Minibinder variants against the curli assembly protein CsgC

The target was the curli assembly protein CsgC from Oceanospirillales.

Target sequence: MLLMTVLASSAIADELVVKPASTFEQLIVSVAYQGRKIHKARIIVRSENGLTIAEGETTRDGIARLNINSGHTLNISVKTPDGQEDEQVYMHLYQ

Starting binder, 76 residues: QLKKYIEISASDEELKEVLDGPVSLKLLSPNVGEIISQETGKPIKITFKGIKFKSEDEQLDALAKVAADLYFGNLQ

Predicted starting complex, target first:
């Protein structure tokens, strides 16, 4: 019950989807909720030791670009205007 | 529509493989970019046909939108 409930909540009905991607010295964060791209989602990026190293908001296209100038294990926190939240660990790599 | 202006060089299986994990975005030329699996290094090549971008920032924005649309299932 517990495990199946968690998986179901993650997968489909109430899905806040946060997709980070890396480019040269930038982190690109895409945000959608229930298939809808989210404008003005707040993004806070912290280092492993908890220091805020970047922050921003998504555009109308649900995309935020943040300058991250080195490879790090990042904590990416997202809060939408309607109060949905997500936090994930992301390895920022650029090729 | 958007499909007419965007060529995606990957099968559905390749798209799923690359998009299931962390990715990097890379610009190869003024109208060609890649979405790259960080885990395998396998690229998906995205070609913008009939579109001329004013800058690398504009091209990167477009590539990011394509990646988001593929991830969220909004492109055919």
């Amino acid at each position: 019950m517990l495990l199946m409930t968690v998986l179901a909540s993650s997968a489909i009905a109430d899905e806040l989807v946060v997709k980070p991607a890396s480019t040269f010295e930038q982190l690109i964060v895409s945000v959608a909720y229930q298939g809808r791209k989210i404008h003005k989602a707040r993004i806070i990026v912290r280092s492993e030791n908890g220091l805020t190293i970047a922050e921003g908001e998504t555009t109308r296209d649900g995309i935020a670009r943040l300058n991250i100038n080195s490879g790090h294990t990042l904590n990416i926190s997202v809060k939408t205007p309607d109060g949905q939240e997500d936090e994930q660990v992301y390895m920022h790599l650029y090729q | 529509q958007l499909k007419k202006y965007i060529e995606i060089s990957a099968s559905d299986e390749e798209l799923k493989e690359v998009l299931d994990g962390p990715v990097s975005l890379k610009l190869l030329s003024p109208n060609v970019g890649e979405i790259i699996s960080q885990e395998t290094g396998k690229p998906i090549k995205i070609t913008f046909k009939g579109i001329k971008f004013k800058s690398e920032d504009e091209q990167l924005d477009a590539l990011a939108k394509v990646a988001a649309d593929l991830y969220f299932g909004n492109l055919q």

All structures and outcomes here were computed rather than measured, and real binding may differ.

The predicted effect of E56K on binding was neutral against the incumbent (the best design so far, here the starting binder). Neither glutamate nor lysine at this site in the binder's second helix made lasting contact with the target, which probably left the charge reversal nothing to act on.

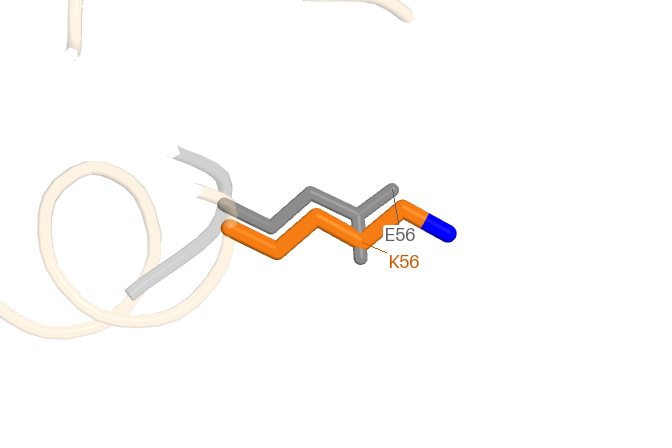
E56K, with no target residue near enough to draw; close-ups show old side chains in gray, new ones in orange and target residues in blue. Throughout, dashed lines are the polar contacts of just the one model drawn; a bond that most other predictions lack is treated as absent in the text.

F72T was rated unfavorable for predicted binding and was dropped. In the same helix, Phe72 had rested against the target's Val17, Ser30, Val31 and Ala32, whereas the variant could not be reliably placed on the target. A short, β-branched threonine may have covered this largely nonpolar patch poorly, and it is also a weak helix former.

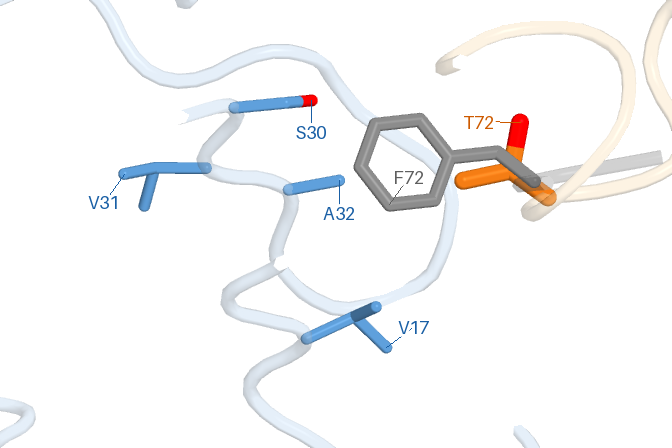
F72T beside the target's Val17, Ser30, Val31 and Ala32.

K65E had a neutral influence on modelled binding, so the incumbent stayed. The binder's Lys65 had formed a salt bridge with the target's Asp61. Glutamate kept the contact with the target's Ile63 and paired with its Lys37 instead, but sat near the like-charged Asp61. These changes, with some rearranged packing elsewhere, apparently cancelled out.

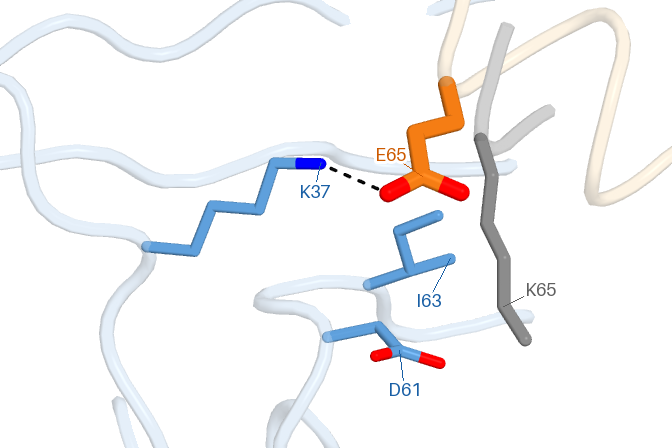
K65E among the target's Lys37, Asp61 and Ile63.

L25N was a large predicted regression from the incumbent. Leu25, in the binder's second strand, had lain against the target's Ala21 and hydrogen-bonded through its backbone to the target's Ser22 and Thr23. The variant had no dependable binding geometry. Asparagine retains those backbone groups, so losing a nonpolar side chain that supported the strand pairing was the likelier cause.

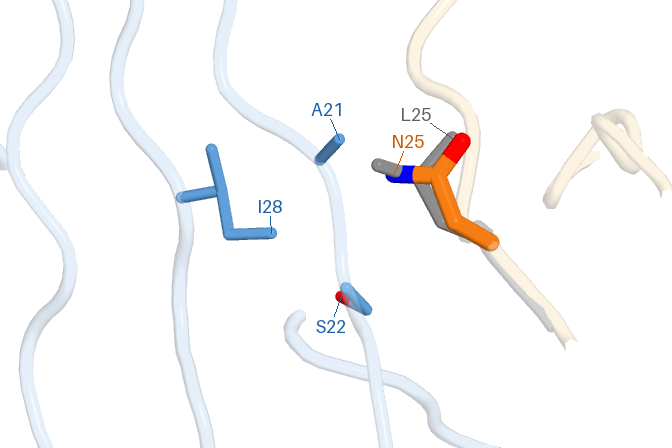
L25N, laid onto the earlier design's pose, with the target's Ala21, Ser22 and Ile28.

With N74Q, predicted binding got better, and this variant became the incumbent. Asn74, in the loop after the binder's second helix, had only grazed the target's Lys37. Glutamine, one methylene longer, hydrogen-bonded to the backbone of the target's Gly35, and that extra reach may have helped.

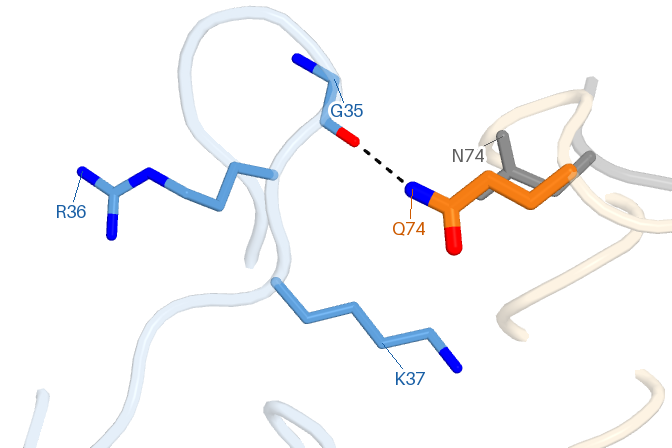
N74Q next to the target's Gly35, Arg36 and Lys37.

The effect of Q38L, judged against the new incumbent, was a reduction in predicted binding. The binder's loop residue Gln38 had hydrogen-bonded to the target's Tyr90 and leaned on its Leu93. Leucine kept only the Leu93 contact, and added packing by binder residues 24 and 25 did not compensate. The site seemed to prefer a side chain able to hydrogen-bond.

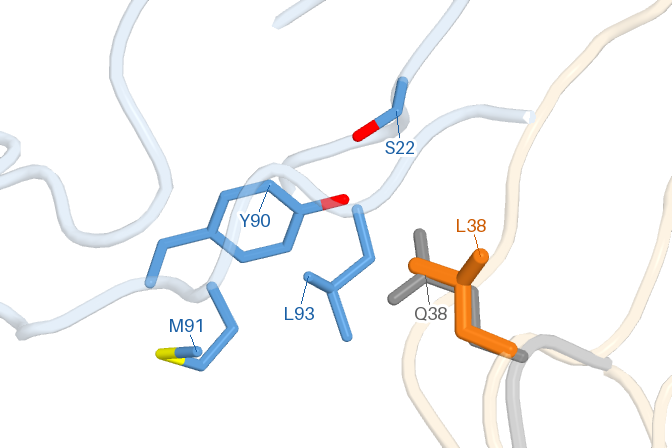
Q38L with the target's Ser22, Tyr90, Met91 and Leu93.

L19I and D61L together were rated strongly unfavorable for predicted binding. Leu19, in the binder's first helix, had made a backbone hydrogen bond to the target's Lys19, and the binder's Asp61, in the second, a salt bridge to the target's Arg65. No reliable complex emerged for the variant. Removing the charge pair was a plausible cause, but neither mutation was tested alone.

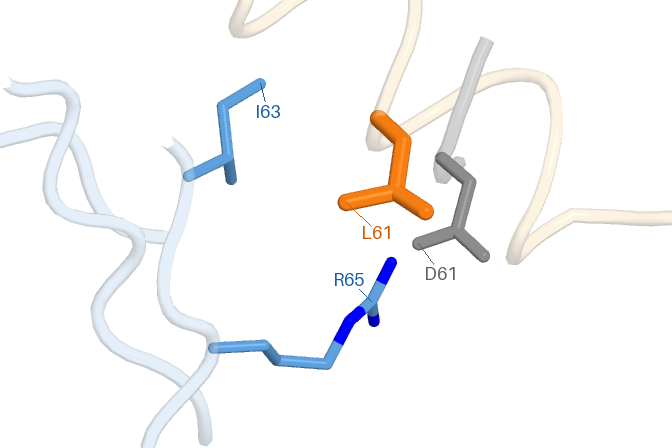
D61L facing the target's Ile63 and Arg65.

Y71D strongly disfavored modelled binding. Tyr71, in the binder's second helix, had lain against the target's Lys19 and Ser30. Aspartate gained a salt bridge to Lys19 but lost Ser30, and the helix's Leu60, Ala64 and Ala68 lost their contacts with the target's Ile28 and Ile63. The charge pair seemed a poor trade for a ring that helped seat the helix.

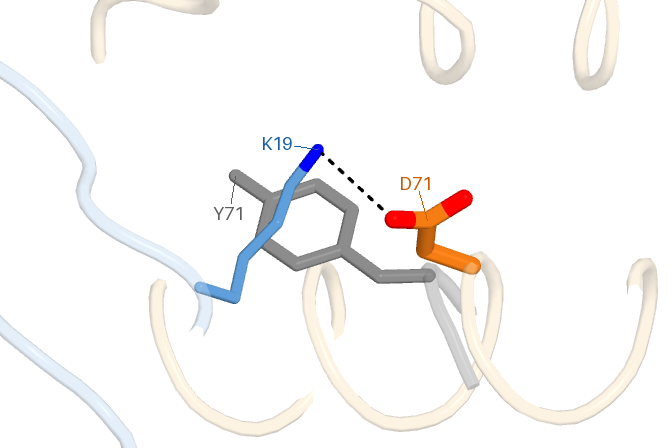
Y71D and the target's Lys19, with the old binder laid onto the new pose.

The pair L19V and Y71T was a predicted regression from the incumbent. The binder's Val19 kept the backbone hydrogen bond to the target's Lys19, and Thr71 both touched and hydrogen-bonded to that lysine. Yet the helix lost the same contacts with the target's Ile28 and Ile63 as under Y71D. This pointed to the missing ring, although L19V could have contributed.

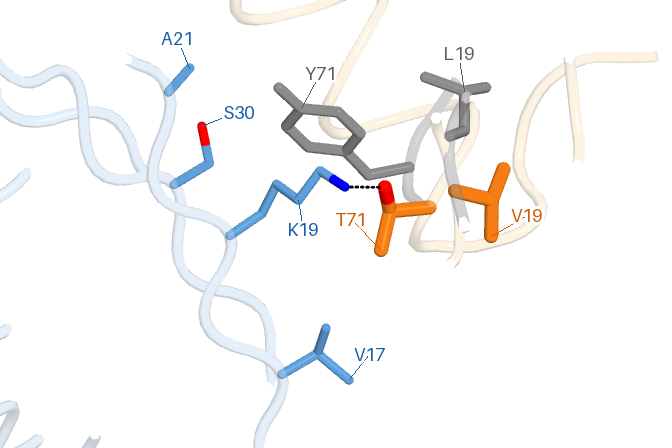
Y71T and L19V with the target's Val17, Lys19, Ala21 and Ser30.

With Q74D, predicted binding stayed about where it was, and Gln74 was retained. Aspartate gave up the hydrogen bond to the target's Gly35 and only brushed that residue and Lys37. Its negative charge near the lysine may have offset the loss, but the contacts did not settle this.

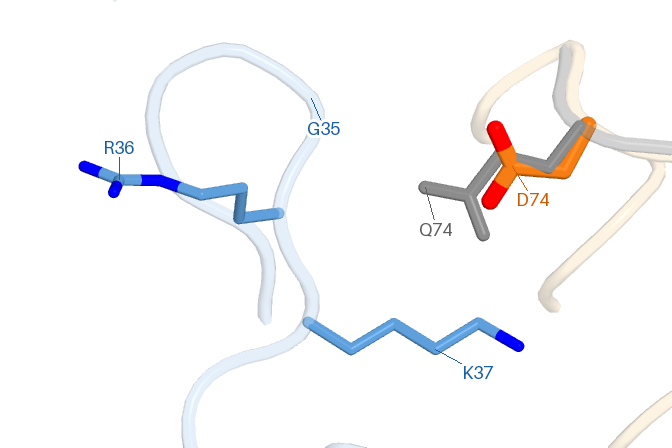
Q74D beside the target's Gly35, Arg36 and Lys37.

The effect of D69V was a large reduction in predicted binding. Asp69, in the binder's second helix, had formed a salt bridge with the target's Lys37, and the variant found no convincing position on the target. Valine cannot pair with lysine and suits helices poorly, and either could have mattered.

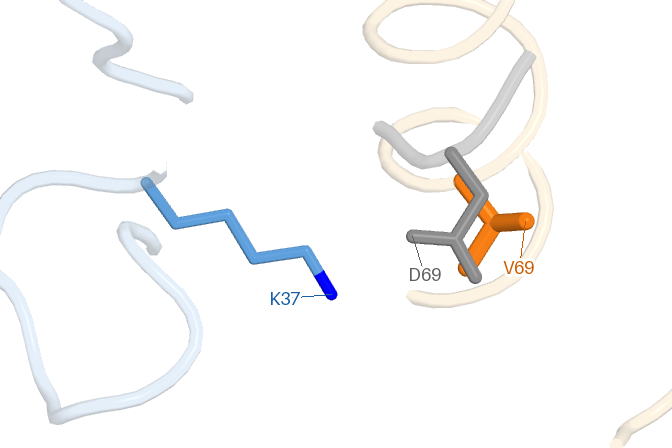
D69V opposite the target's Lys37.

F72Q was rated roughly neutral for predicted binding, and the incumbent stayed. Of the phenylalanine's target partners, glutamine kept only Val17. The binder shifted, gaining contacts with the target's Ala21, Arg65 and Tyr90 while losing others, including Gln38's hydrogen bond. A ring was therefore not essential here; glutamine's length and helix compatibility may explain why it fared better than threonine.

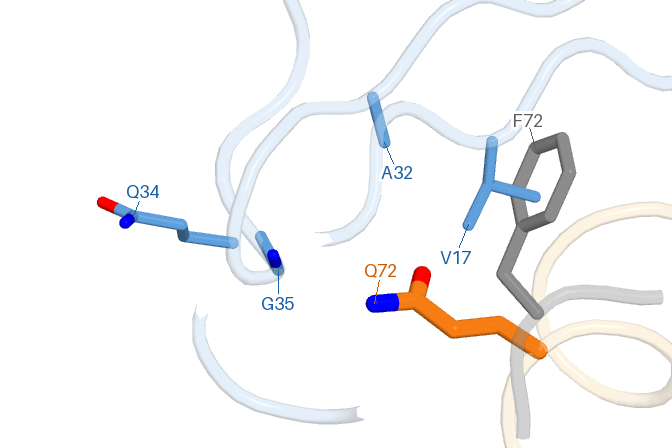
F72Q with the target's Val17, Ala32, Gln34 and Gly35, the old binder laid onto the new pose.

L25T strongly disfavored modelled binding. In the incumbent, the binder's Leu25 paired backbone to backbone with the target's Ser22, while the variant yielded no trustworthy pose. Threonine generally suits strands, so this result and L25N together suggested a need for leucine's nonpolar bulk, whether for the interface or the binder's own fold.

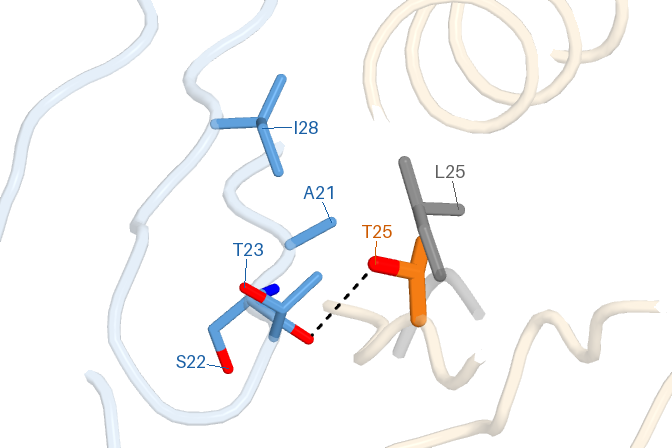
L25T near the target's Ala21, Ser22, Thr23 and Ile28.

K65R was a predicted regression from the incumbent. Arginine kept the salt bridge to the target's Asp61 and added contact with its Ile63, so the contacts did not explain the decline. Here a mutation that conserved charge fared worse than the earlier reversal had.

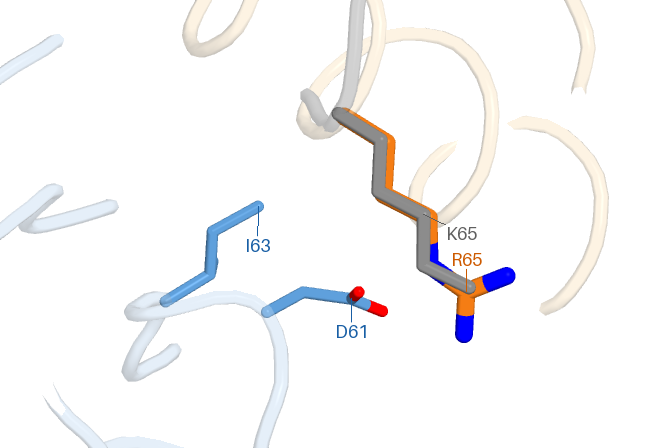
K65R with the target's Asp61 and Ile63.

With S24N, predicted binding got better, making this variant the incumbent. Ser24, in the binder's second strand, had made only glancing contact with the target's Ser22 and Leu93. The larger asparagine settled against the target's Tyr94, and the binder's Leu25 regained contact with the target's Ala21, suggesting a snugger fit for the strand.

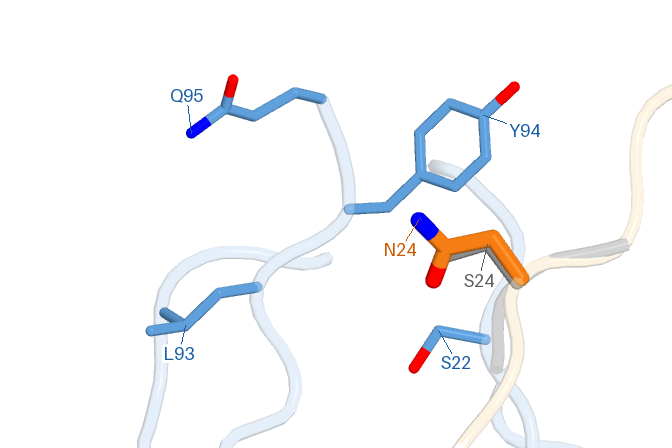
S24N among the target's Ser22, Leu93, Tyr94 and Gln95.

The combined effect of K26R and Y71F was an improvement in predicted binding, and both were carried forward. Arg26, in the binder's second strand, only skimmed the target's Tyr94, as lysine had. Phe71 lay against the target's Lys19 just as tyrosine had, so the hydroxyl appeared dispensable. The binder's Asp57 gained a backbone hydrogen bond with the target's Arg65, but the improvement could not be assigned to either mutation.

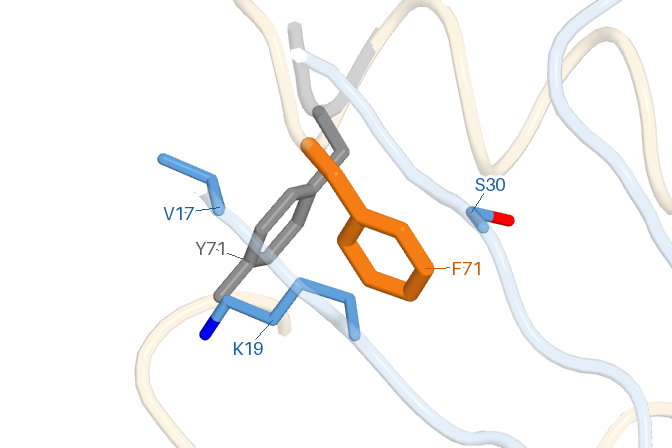
Y71F with the target's Val17, Lys19 and Ser30.

The reversion N24S was rated unfavorable for predicted binding, so Asn24 stayed. Serine lost the contact with the target's Tyr94 and again only grazed its Ser22 and Leu93. Renewed contact between the binder's Gln38 and the target's Leu93 did not make up for this, supporting asparagine's value in a second background.

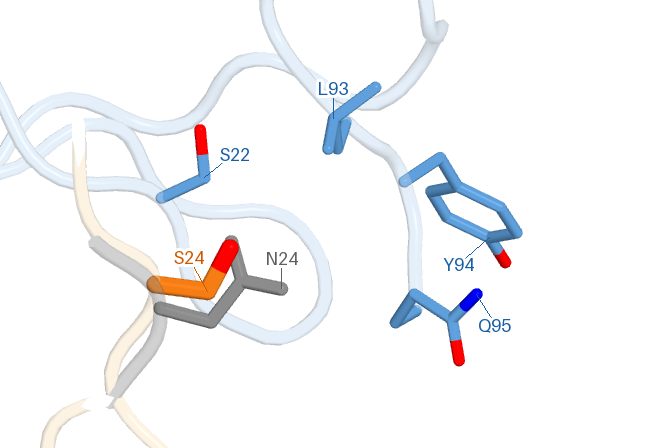
N24S among the target's Ser22, Leu93, Tyr94 and Gln95.

K3R had a neutral influence on modelled binding and was not kept. Neither basic side chain at this loop position near the binder's N-terminus engaged the target consistently.

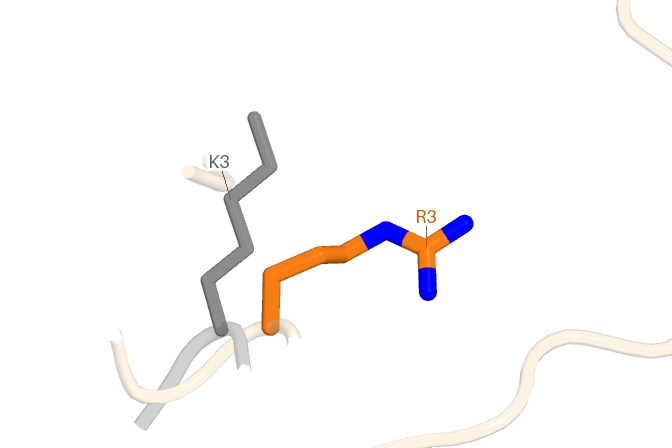
K3R, with no target residue close enough to draw.

V32T was predicted to bring no appreciable change from the incumbent, which stayed. In the binder's third strand, neither valine nor the similarly shaped threonine held a persistent contact with the target.

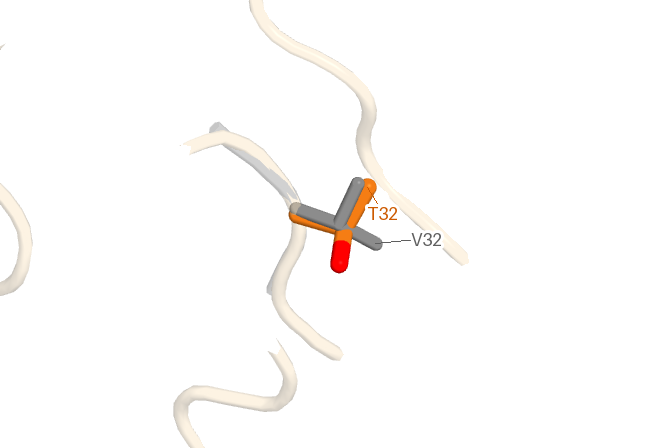
V32T, with no target residue close enough to draw.

The best design overall carried S24N, K26R, Y71F and N74Q. It was predicted to bind far better than the starting binder, with a confidently modelled interface.

Final binder: QLKKYIEISASDEELKEVLDGPVNLRLLSPNVGEIISQETGKPIKITFKGIKFKSEDEQLDALAKVAADLFFGQLQ

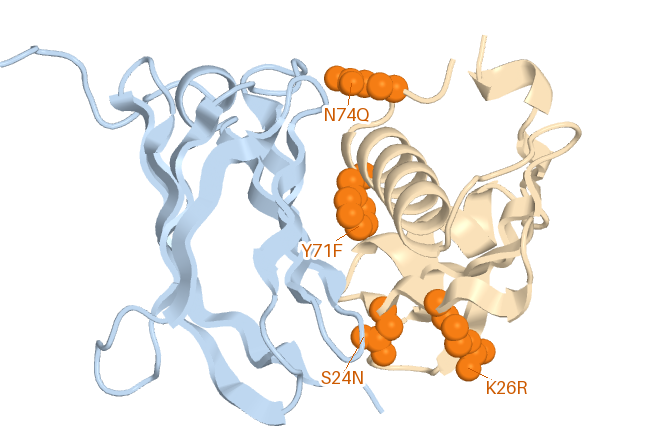
The final complex, with the target in pale blue, the binder in pale orange and the side chains that differ from the start as orange spheres.

The predictions favored a binder that gripped CsgC with both a strand and a helix. In the strand, Val23 and Leu25 paired with the backbone of the target's Ser22 and covered its Ala21. Position 25 did best with leucine, and position 24 with asparagine reaching the target's Tyr94. In the loops, glutamine was favored at binder position 38, bonding to the target's Tyr90, and did well at 74, bonding to its Gly35, though aspartate was comparable there.

Along the helix, the binder's Leu60, Ala64 and Ala68, none of them varied, covered the target's Ile28 and Ile63. The predictions favored an aromatic ring at binder position 71 against the target's Lys19, and phenylalanine at 72 over its Val17, with glutamine tolerated. They also favored an acid at 69 facing the target's Lys37 and, less certainly, acids at 57 and 61 facing its Arg65. Binder position 65 accepted lysine or glutamate.

The substitutions to avoid, by these predictions, were small polar residues at binder positions 25 and 71, serine at 24, threonine at 72, arginine at 65, and nonpolar replacements at 38, 69 and possibly 61. Mutations away from the interface, at 3, 32 and 56, made little predicted difference.